User: The target is an RNA polymerase sigma factor from Bacilli.

Target sequence: MHKNQLQIEQLYDAYHRDVYHFALYYTNSKQEAEDITQETFLKVLKQLHHLKDGEKVKTWILTIARNTAVDIHRKQKIKRLLTEKLIKQPILTEGIEPPTIVEKNEQWQMVQQALMTLKSHDRTIIICRMLKDYTIQETAAILGISEVKVRVDFHRAMARLRKKVGRKN

Starting nanobody, numbered sequentially along the chain: QVQLQESGGGLVQAGGSLRLSCAASGFSISGYAMGWYRQAPGKEREFVAAITGAGSIVYADSVKGRFTISRDNAKNTVYLQMNSLKPEDTAVYYCAAYLFTDSSLRTYWGQGTQVTVSS

A model of the two together, with the target as the first chain:
């Protein structure tokens, strides 16, 4: 039996939903989120032999997921630019059941739309702290920055998000 | 009835090249992530390269720049072009298919093909 083989299937079972939801919030695209999830776990598999007992597995996988999401999203942006077709702000469509509560769905869509206008760093911090409820320590590990910087940058990112949501009241 | 059959292995001098093929049957590779692993005697099976259904590629650091993974969906085949081979690349090379679902990951393996790189 190959130990790395069993371990990757166990890690996927445990963490793929976290990776997928992070990627979905980051890209607002089910297709990109699926692609990011697959690539993330192949990168985890590549690096499994470095994983040691007692390592913080969750934040390690989410660091790979964040870096993968940034890379894939950047490549998609470049691909659109090379085709020289700006399809107007494509992309928010989907795919909800008839709204169960219109107010709630509208506010959520406004937040997601505003989130897509933020730079990668601000978007990541908001996803980690507000949407996924990761700790400041976990968020710092995922972004590779200090906890002090997470606190400062989260405050600033939230101010920018509120401004963008409030513009359309 | 997922089946993966590797071919193209053999003996080659250091610095040489080989191209491995992995023919799949019983499913279409077009939606699967596909990969290559290798196992030297007495060692654990190690990751070499993978390509997602969307076309994203991941390489092990030890082979990056020397190996190229590709796919031909019309032939239902995945390739590993191996250039600048080193004695350290000697191993049995296995093709893998990764089935990602919303609940689990399943991996299917081929039988393996021997690659031997002599000095």
């Amino acid at each position: 039996m190959h130990k790395n083989q069993l371990q990757i299937e166990q890690l996927y079972d445990a963490y793929h939903r976290d990776v997928y939801h992070f990627a979905l919030y980051y890209t607002n695209s089910k297709q990109e989120a699926e692609d990011i999830t697959q690539e993330t776990f192949l990168k985890v598999l590549k690096q499994l032999h470095h994983l040691k007992d007692g390592e913080k597995v969750k934040t390690w996988i989410l660091t790979i997921a964040r870096n993968t999401a940034v890379d894939i999203h950047r490549k998609q942006k470049i691909k659109r630019l090379l085709t020289e077709k700006l399809i107007k702000q494509p992309i928010l469509t989907e795919g909800i059941e008839p709204p169960t509560i219109v107010e709630k769905n509208e506010q959520w869509q406004m937040v997601q739309q505003a989130l897509m206008t933020l730079k990668s760093h601000d978007r990541t911090i908001i996803i980690c702290r507000m949407l996924k409820d990761y700790t400041i320590q976990e968020t710092a590990a995922i972004l590779g920055i200090s906890e002090v910087k997470v606190r400062v940058d989260f405050h600033r990112a939230m101010a920018r998000l509120r401004k963008k949501v409030g513009r359309k009241n | 009835q997922v089946q993966l059959q590797e071919s193209g292995g053999g003996l080659v001098q250091a610095g040489g090249s080989l191209r491995l093929s992995c023919a799949a049957s019983g499913f279409s590779i077009s939606g699967y992530a596909m990969g290559w692993y290798r196992q030297a005697p007495g060692k654990e099976r190690e990751f070499v390269a993978a390509i997602t259904g969307a076309g994203s590629i991941v390489y092990a650091d030890s082979v990056k720049g020397r190996f190229t993974i590709s796919r031909d969906n019309a032939k239902n085949t995945v390739y590993l072009q191996m250039n600048s081979l080193k004695p350290e690349d000697t191993a049995v090379y296995y093709c893998a298919a990764y089935l990602f679902t919303d609940s689990s990951l399943r991996t299917y393996w081929g039988q393996g093909t021997q690659v031997t790189v002599s000095s």

Reply: All structures and binding outcomes here are computational predictions, and none has been measured.

User: What does mutating the binder's Gly53 to Ala, in CDR2, do?

Reply: The starting design has no reliable placement on the target, so Gly53 has no assignable contacts. The mutant scores above it and becomes the working design. Ala53 makes a backbone hydrogen bond to the target's Gln38. Alanine is less flexible than glycine, which may hold the loop in a suitable shape.

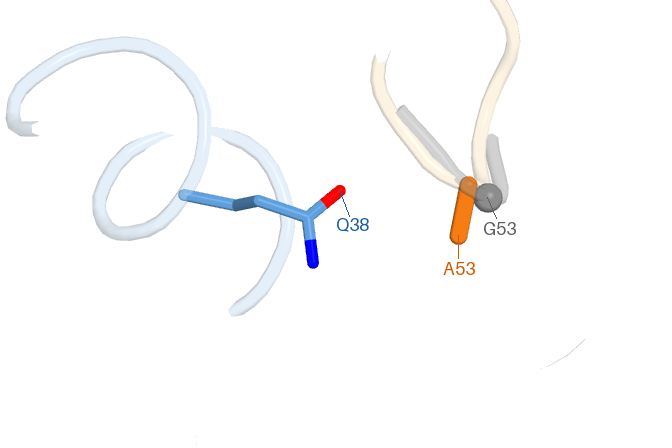
Gly53 to Ala beside target Gln38, with the old side chain in gray, the new one in orange and target residues in blue. Only one of the repeated predictions is pictured each time, with dashes for its possible hydrogen bonds; the discussion ignores those that don't recur across predictions.

User: What about Ile51 to Tyr in CDR2, together with Ser104 to Thr in CDR3?

Reply: Ile51 has no consistent contact with the target, and Ser104 only grazes the target's Tyr12 and Asp13. This design scores far below the working design, so neither mutation stays. Its placement is uncertain, and the loss cannot be assigned to either change alone.

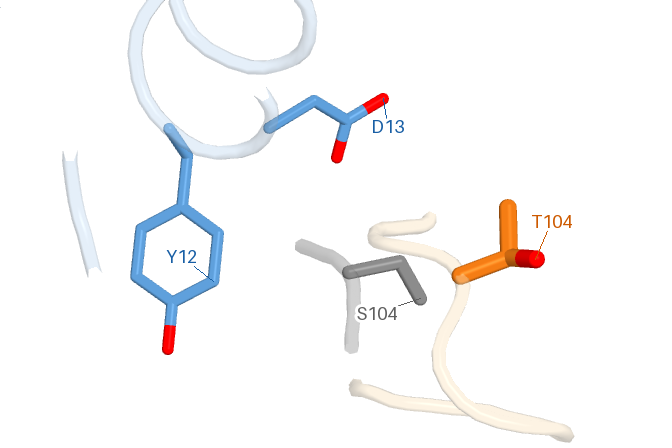
Ser104 to Thr near target Tyr12 and Asp13, with the variant laid onto the earlier design's pose.

User: In CDR1, how does Ala33 to Ile fare?

Reply: Ala33 rests against the target's Gln38. With isoleucine, the design scores far below the working design and is dropped. No dependable binding arrangement emerges, possibly because the branched side chain needs more room than this spot offers.

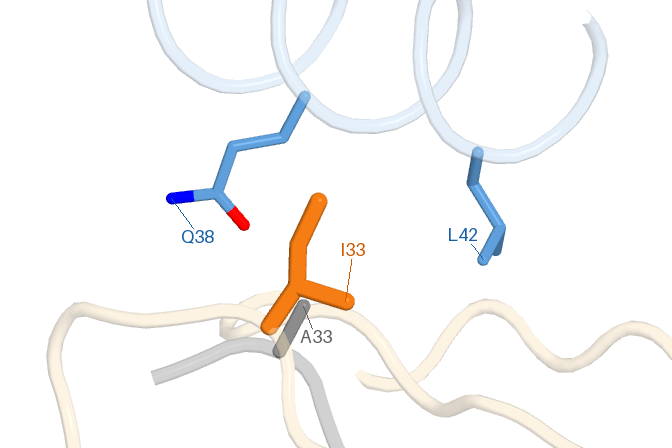
Ala33 to Ile, with target Gln38 and Leu42.

User: And Ser103 to Arg, in CDR3?

Reply: Ser103 brushes the target's Asp13 and His16. The mutant scores above the working design and replaces it. Arg103 touches the same residues just as lightly, so the contacts don't explain the gain. A loose attraction to the negatively charged Asp13 is one possibility.

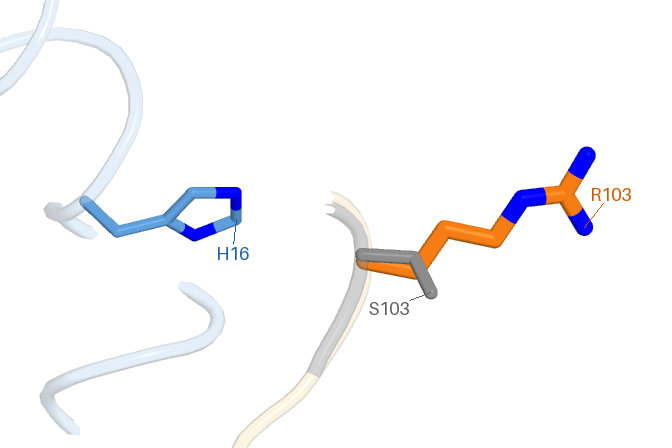
Ser103 to Arg, with target His16.

User: With Ala53 and Arg103 in place, what happens on changing Thr107 to Asn?

Reply: Thr107, in CDR3, hydrogen-bonds to the target's Glu9 through both backbone and side chain. The result scores far below the working design, so threonine stays. The mutant cannot be placed with confidence. Asparagine is also polar, but its different reach and lack of beta branching may not suit the local geometry.

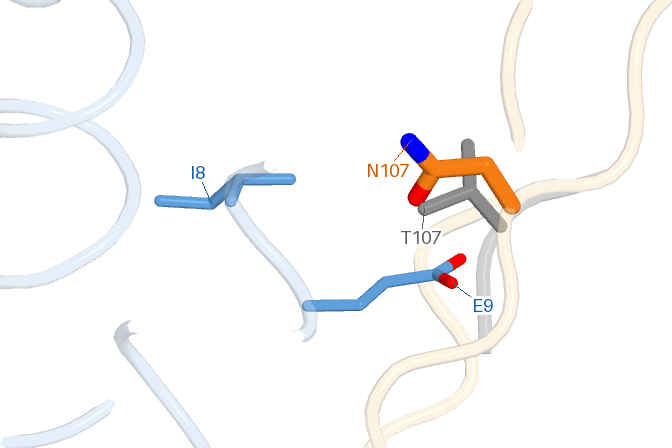
Thr107 to Asn near target Ile8 and Glu9, with the variant superimposed on the earlier design's pose.

User: What does Tyr98 to Arg do in CDR3?

Reply: Tyr98 lies against the target's Leu42 and Leu45. Arginine scores far below tyrosine and is not kept. The prediction gives no trustworthy arrangement for the complex. A charged group is probably a poor substitute for an aromatic ring against these nonpolar leucines.

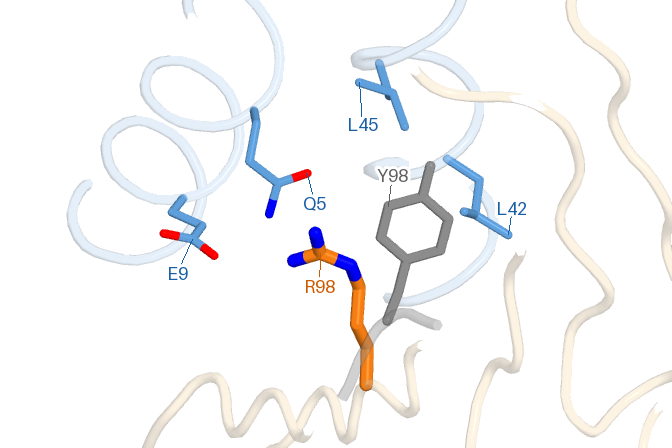
Tyr98 to Arg, with target Gln5, Glu9, Leu42 and Leu45.

User: How about Thr52 to Met, in CDR2?

Reply: Thr52 sits against the target's Gln38 and Glu39. This design scores far below the working design and is set aside. It has no well-defined position on the target, perhaps because the longer methionine crowds the place where CDR2 meets the helix.

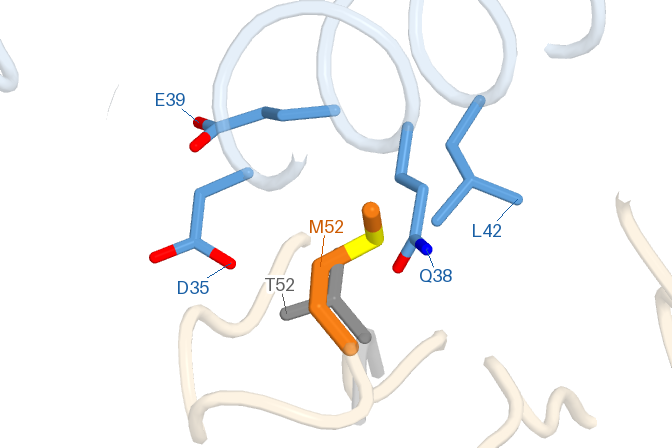
Thr52 to Met, with target Asp35, Gln38, Glu39 and Leu42.

User: What comes of Ala33 to Trp?

Reply: In the current working design, Ala33 makes only light contact with the target's Gln38 and Leu42. Tryptophan scores far below alanine, which stays.

Trp33 presses against target Gln38, Phe41 and Leu42. The binder's Thr52 and Val58 gain contact with Leu42, and its Leu105 gains a backbone hydrogen bond to Asp13. However, binder Tyr37, Ala50 and Thr52 lose their packing against Leu45, Leu42 and Gln38, respectively. The large ring seems to make its contacts at the expense of the surrounding fit.

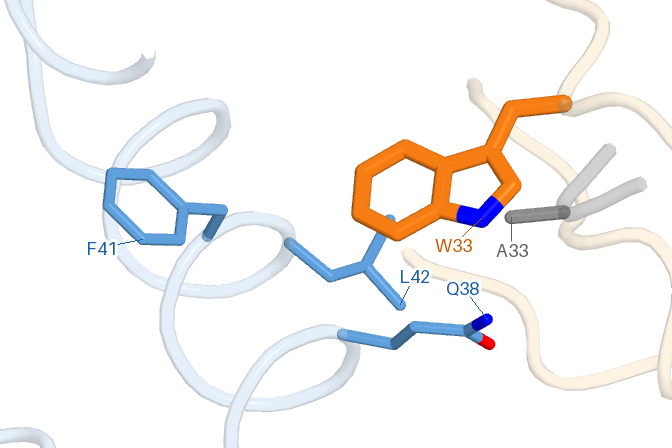
Ala33 to Trp, with target Gln38, Phe41 and Leu42.

User: And Ala33 to Leu?

Reply: The alanine again just skims target Gln38 and Leu42. Leucine scores far below it and is discarded, with no reliable complex predicted. Isoleucine, tryptophan and leucine differ in shape but are all larger than alanine, which points to size as the problem.

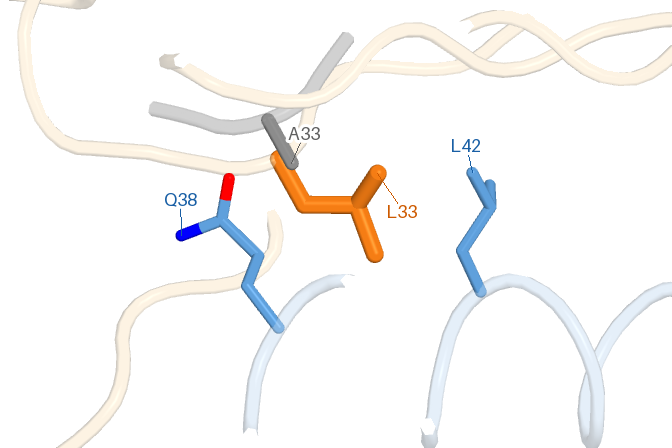
Ala33 to Leu, with target Gln38 and Leu42.

User: What is the effect of Ser104 to Gly?

Reply: Ser104 lightly touches the target's Tyr12 and Asp13. The glycine design scores above the working design and is carried forward. Gly104 keeps those faint contacts. Elsewhere, binder Ser56 gains packing against target Glu39, while binder Thr107 loses its backbone hydrogen bond to Glu9. Glycine may let CDR3 turn more comfortably, though the contacts give no clear explanation.

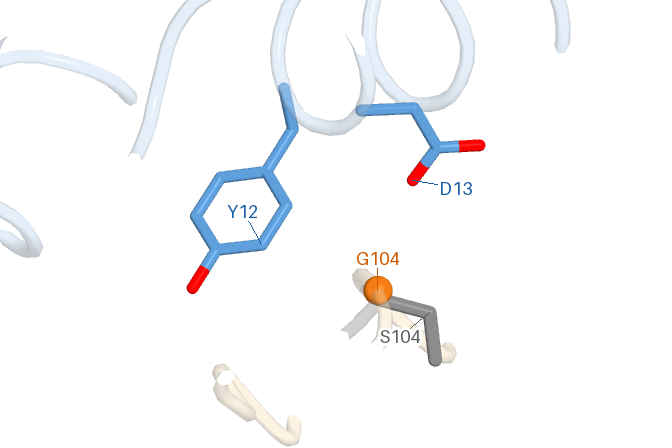
Ser104 to Gly, with target Tyr12 and Asp13.

User: How does Tyr98 to Phe compare?

Reply: The tyrosine ring leans on target Leu42 and Leu45. The mutant scores about level with the working design, which keeps Tyr98. Phe98 contacts both leucines too. Binder Tyr37 gains a hydrogen bond to target Gln5, and binder Phe100 loses its packing against Phe41. The ring appears to matter more than the hydroxyl.

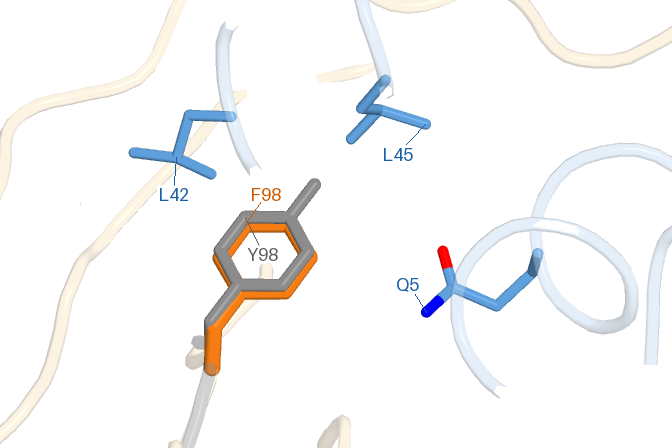
Tyr98 to Phe, with target Gln5, Leu42 and Leu45.

User: What if Thr52 to Ser is combined with Ser56 to Lys in CDR2?

Reply: Thr52 contacts target Gln38 and Glu39, while Ser56 both touches Glu39 and hydrogen-bonds to it. The pair scores about the same as the working design and is not adopted.

Ser52 retains only Gln38. Lys56 lies against Glu39 without the hydrogen bond and comes near the target's Lys75, another positive charge. Binder Tyr98 also loses its packing against Leu42. These apparent costs don't account for the even result, though attraction between Lys56 and Glu39 might offset them.

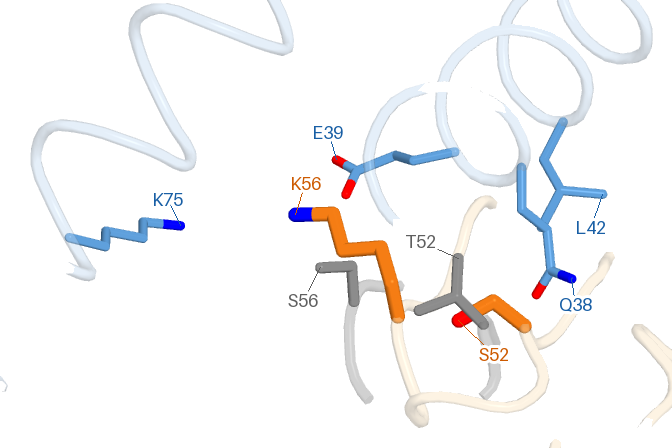
Thr52 to Ser and Ser56 to Lys, with target Gln38, Glu39, Leu42 and Lys75.

User: What about Val58 to Asp, also in CDR2?

Reply: Val58 nestles against the target's Lys43 and Lys46. The aspartate design scores far below the working design, so valine remains. Asp58 touches Lys46 and forms a salt bridge with it, but gives up Lys43. Binder Phe47, Ala50 and Thr52 lose their packing against target Leu45, Leu42 and Glu39, respectively. Lysines have long nonpolar stems, and covering them may be worth more here than pairing with a charged tip.

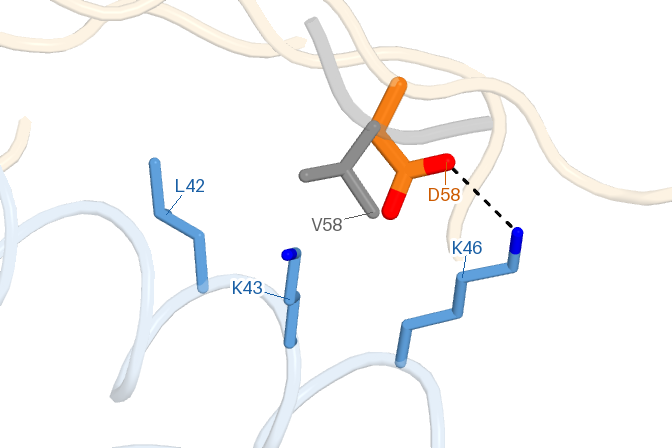
Val58 to Asp, with target Leu42, Lys43 and Lys46.

User: How does Gly31 to Asp fare, in CDR1?

Reply: Gly31 only just reaches the target's Gln38. This design scores below the working design and is not retained. Asp31 has the same marginal contact, so the interface offers no evident cause. The loop may prefer glycine's backbone freedom.

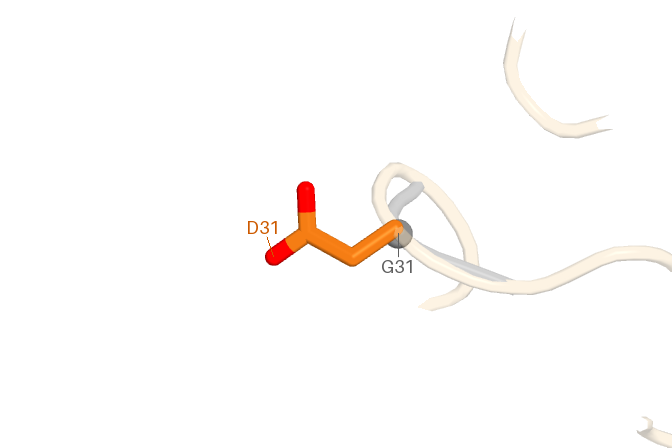
Gly31 to Asp, with no target residue near enough to be drawn.

User: What happens with Ile57 to Pro in CDR2 plus Tyr98 to Trp in CDR3?

Reply: Ile57 makes no lasting contact with the target, and Tyr98 covers target Leu42 and Leu45. The combination scores above the working design and takes its place.

Pro57 has no steady contact either, and Trp98 keeps both leucines. Binder Val58 gains contact with Leu42, while binder Tyr37 and Ser56 lose packing against Leu45 and Glu39, respectively. The broader ring may cover the leucines better, or proline may stiffen CDR2, but neither mutation can be credited separately.

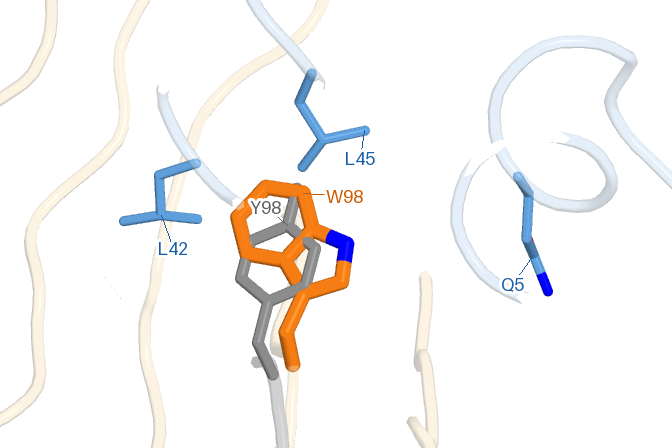
Tyr98 to Trp, with target Gln5, Leu42 and Leu45.

User: And Ala50 to Met, in CDR2?

Reply: Ala50 is tucked against the target's Leu42. Methionine scores far below alanine, leaving the working design unchanged. The binder is predicted to sit differently, with Met50 against target Leu45 and Lys46. The longer side chain probably cannot fit over Leu42 and displaces the binder.

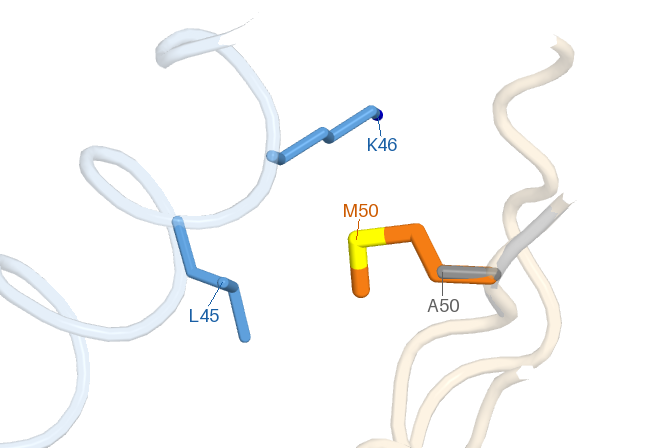
Ala50 to Met near target Leu45 and Lys46, with the old binder laid onto the new pose.

User: Which design is best overall?

Reply: It is the one carrying Gly53 to Ala, Ile57 to Pro, Tyr98 to Trp, Ser103 to Arg and Ser104 to Gly. It scores far above the start, and its interface is predicted with confidence.

Its sequence is: QVQLQESGGGLVQAGGSLRLSCAASGFSISGYAMGWYRQAPGKEREFVAAITAAGSPVYADSVKGRFTISRDNAKNTVYLQMNSLKPEDTAVYYCAAWLFTDRGLRTYWGQGTQVTVSS

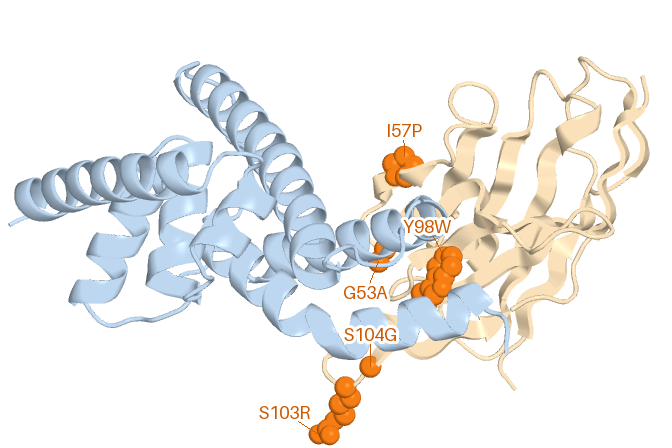
The whole final complex, with the target in pale blue, the binder in pale orange and side chains that differ from the start as orange spheres.

User: What does this target want from a binder?

Reply: The predictions favor nonpolar cover for the target helix bearing Leu42 and Leu45. The binder's Trp98 contacts both, and its Phe100 spans Tyr12, Gln38, Phe41 and Leu42. Its framework Phe47 meets Leu45 and Lys46, and its Val58 lies across Leu42, Lys43 and Lys46. Nearby, binder Leu105 rests on target Ile8, Glu9 and Tyr12, and binder Thr107 on Gln5.

Polar contacts surround this patch. Binder Ser56 hydrogen-bonds to target Glu39, and binder Asp61 forms a salt bridge with Lys46. Backbone hydrogen bonds run from the binder's Ala53 to the target's Gln38, and likewise from Tyr59 to Lys46, Thr101 to Tyr12, and Asp102 to His16 and Arg17.

On the binder, the predictions favor an aromatic ring at 98, alanine at 33, 50 and 53, a short side chain at 52, valine at 58 and threonine at 107. At the edges they prefer arginine at 103 and glycine at 31 and 104, for less clear reasons. They disfavor extra bulk at 33, 50 and 52, and trading nonpolar packing for arginine at 98 or aspartate at 58, even when the trade brings a salt bridge.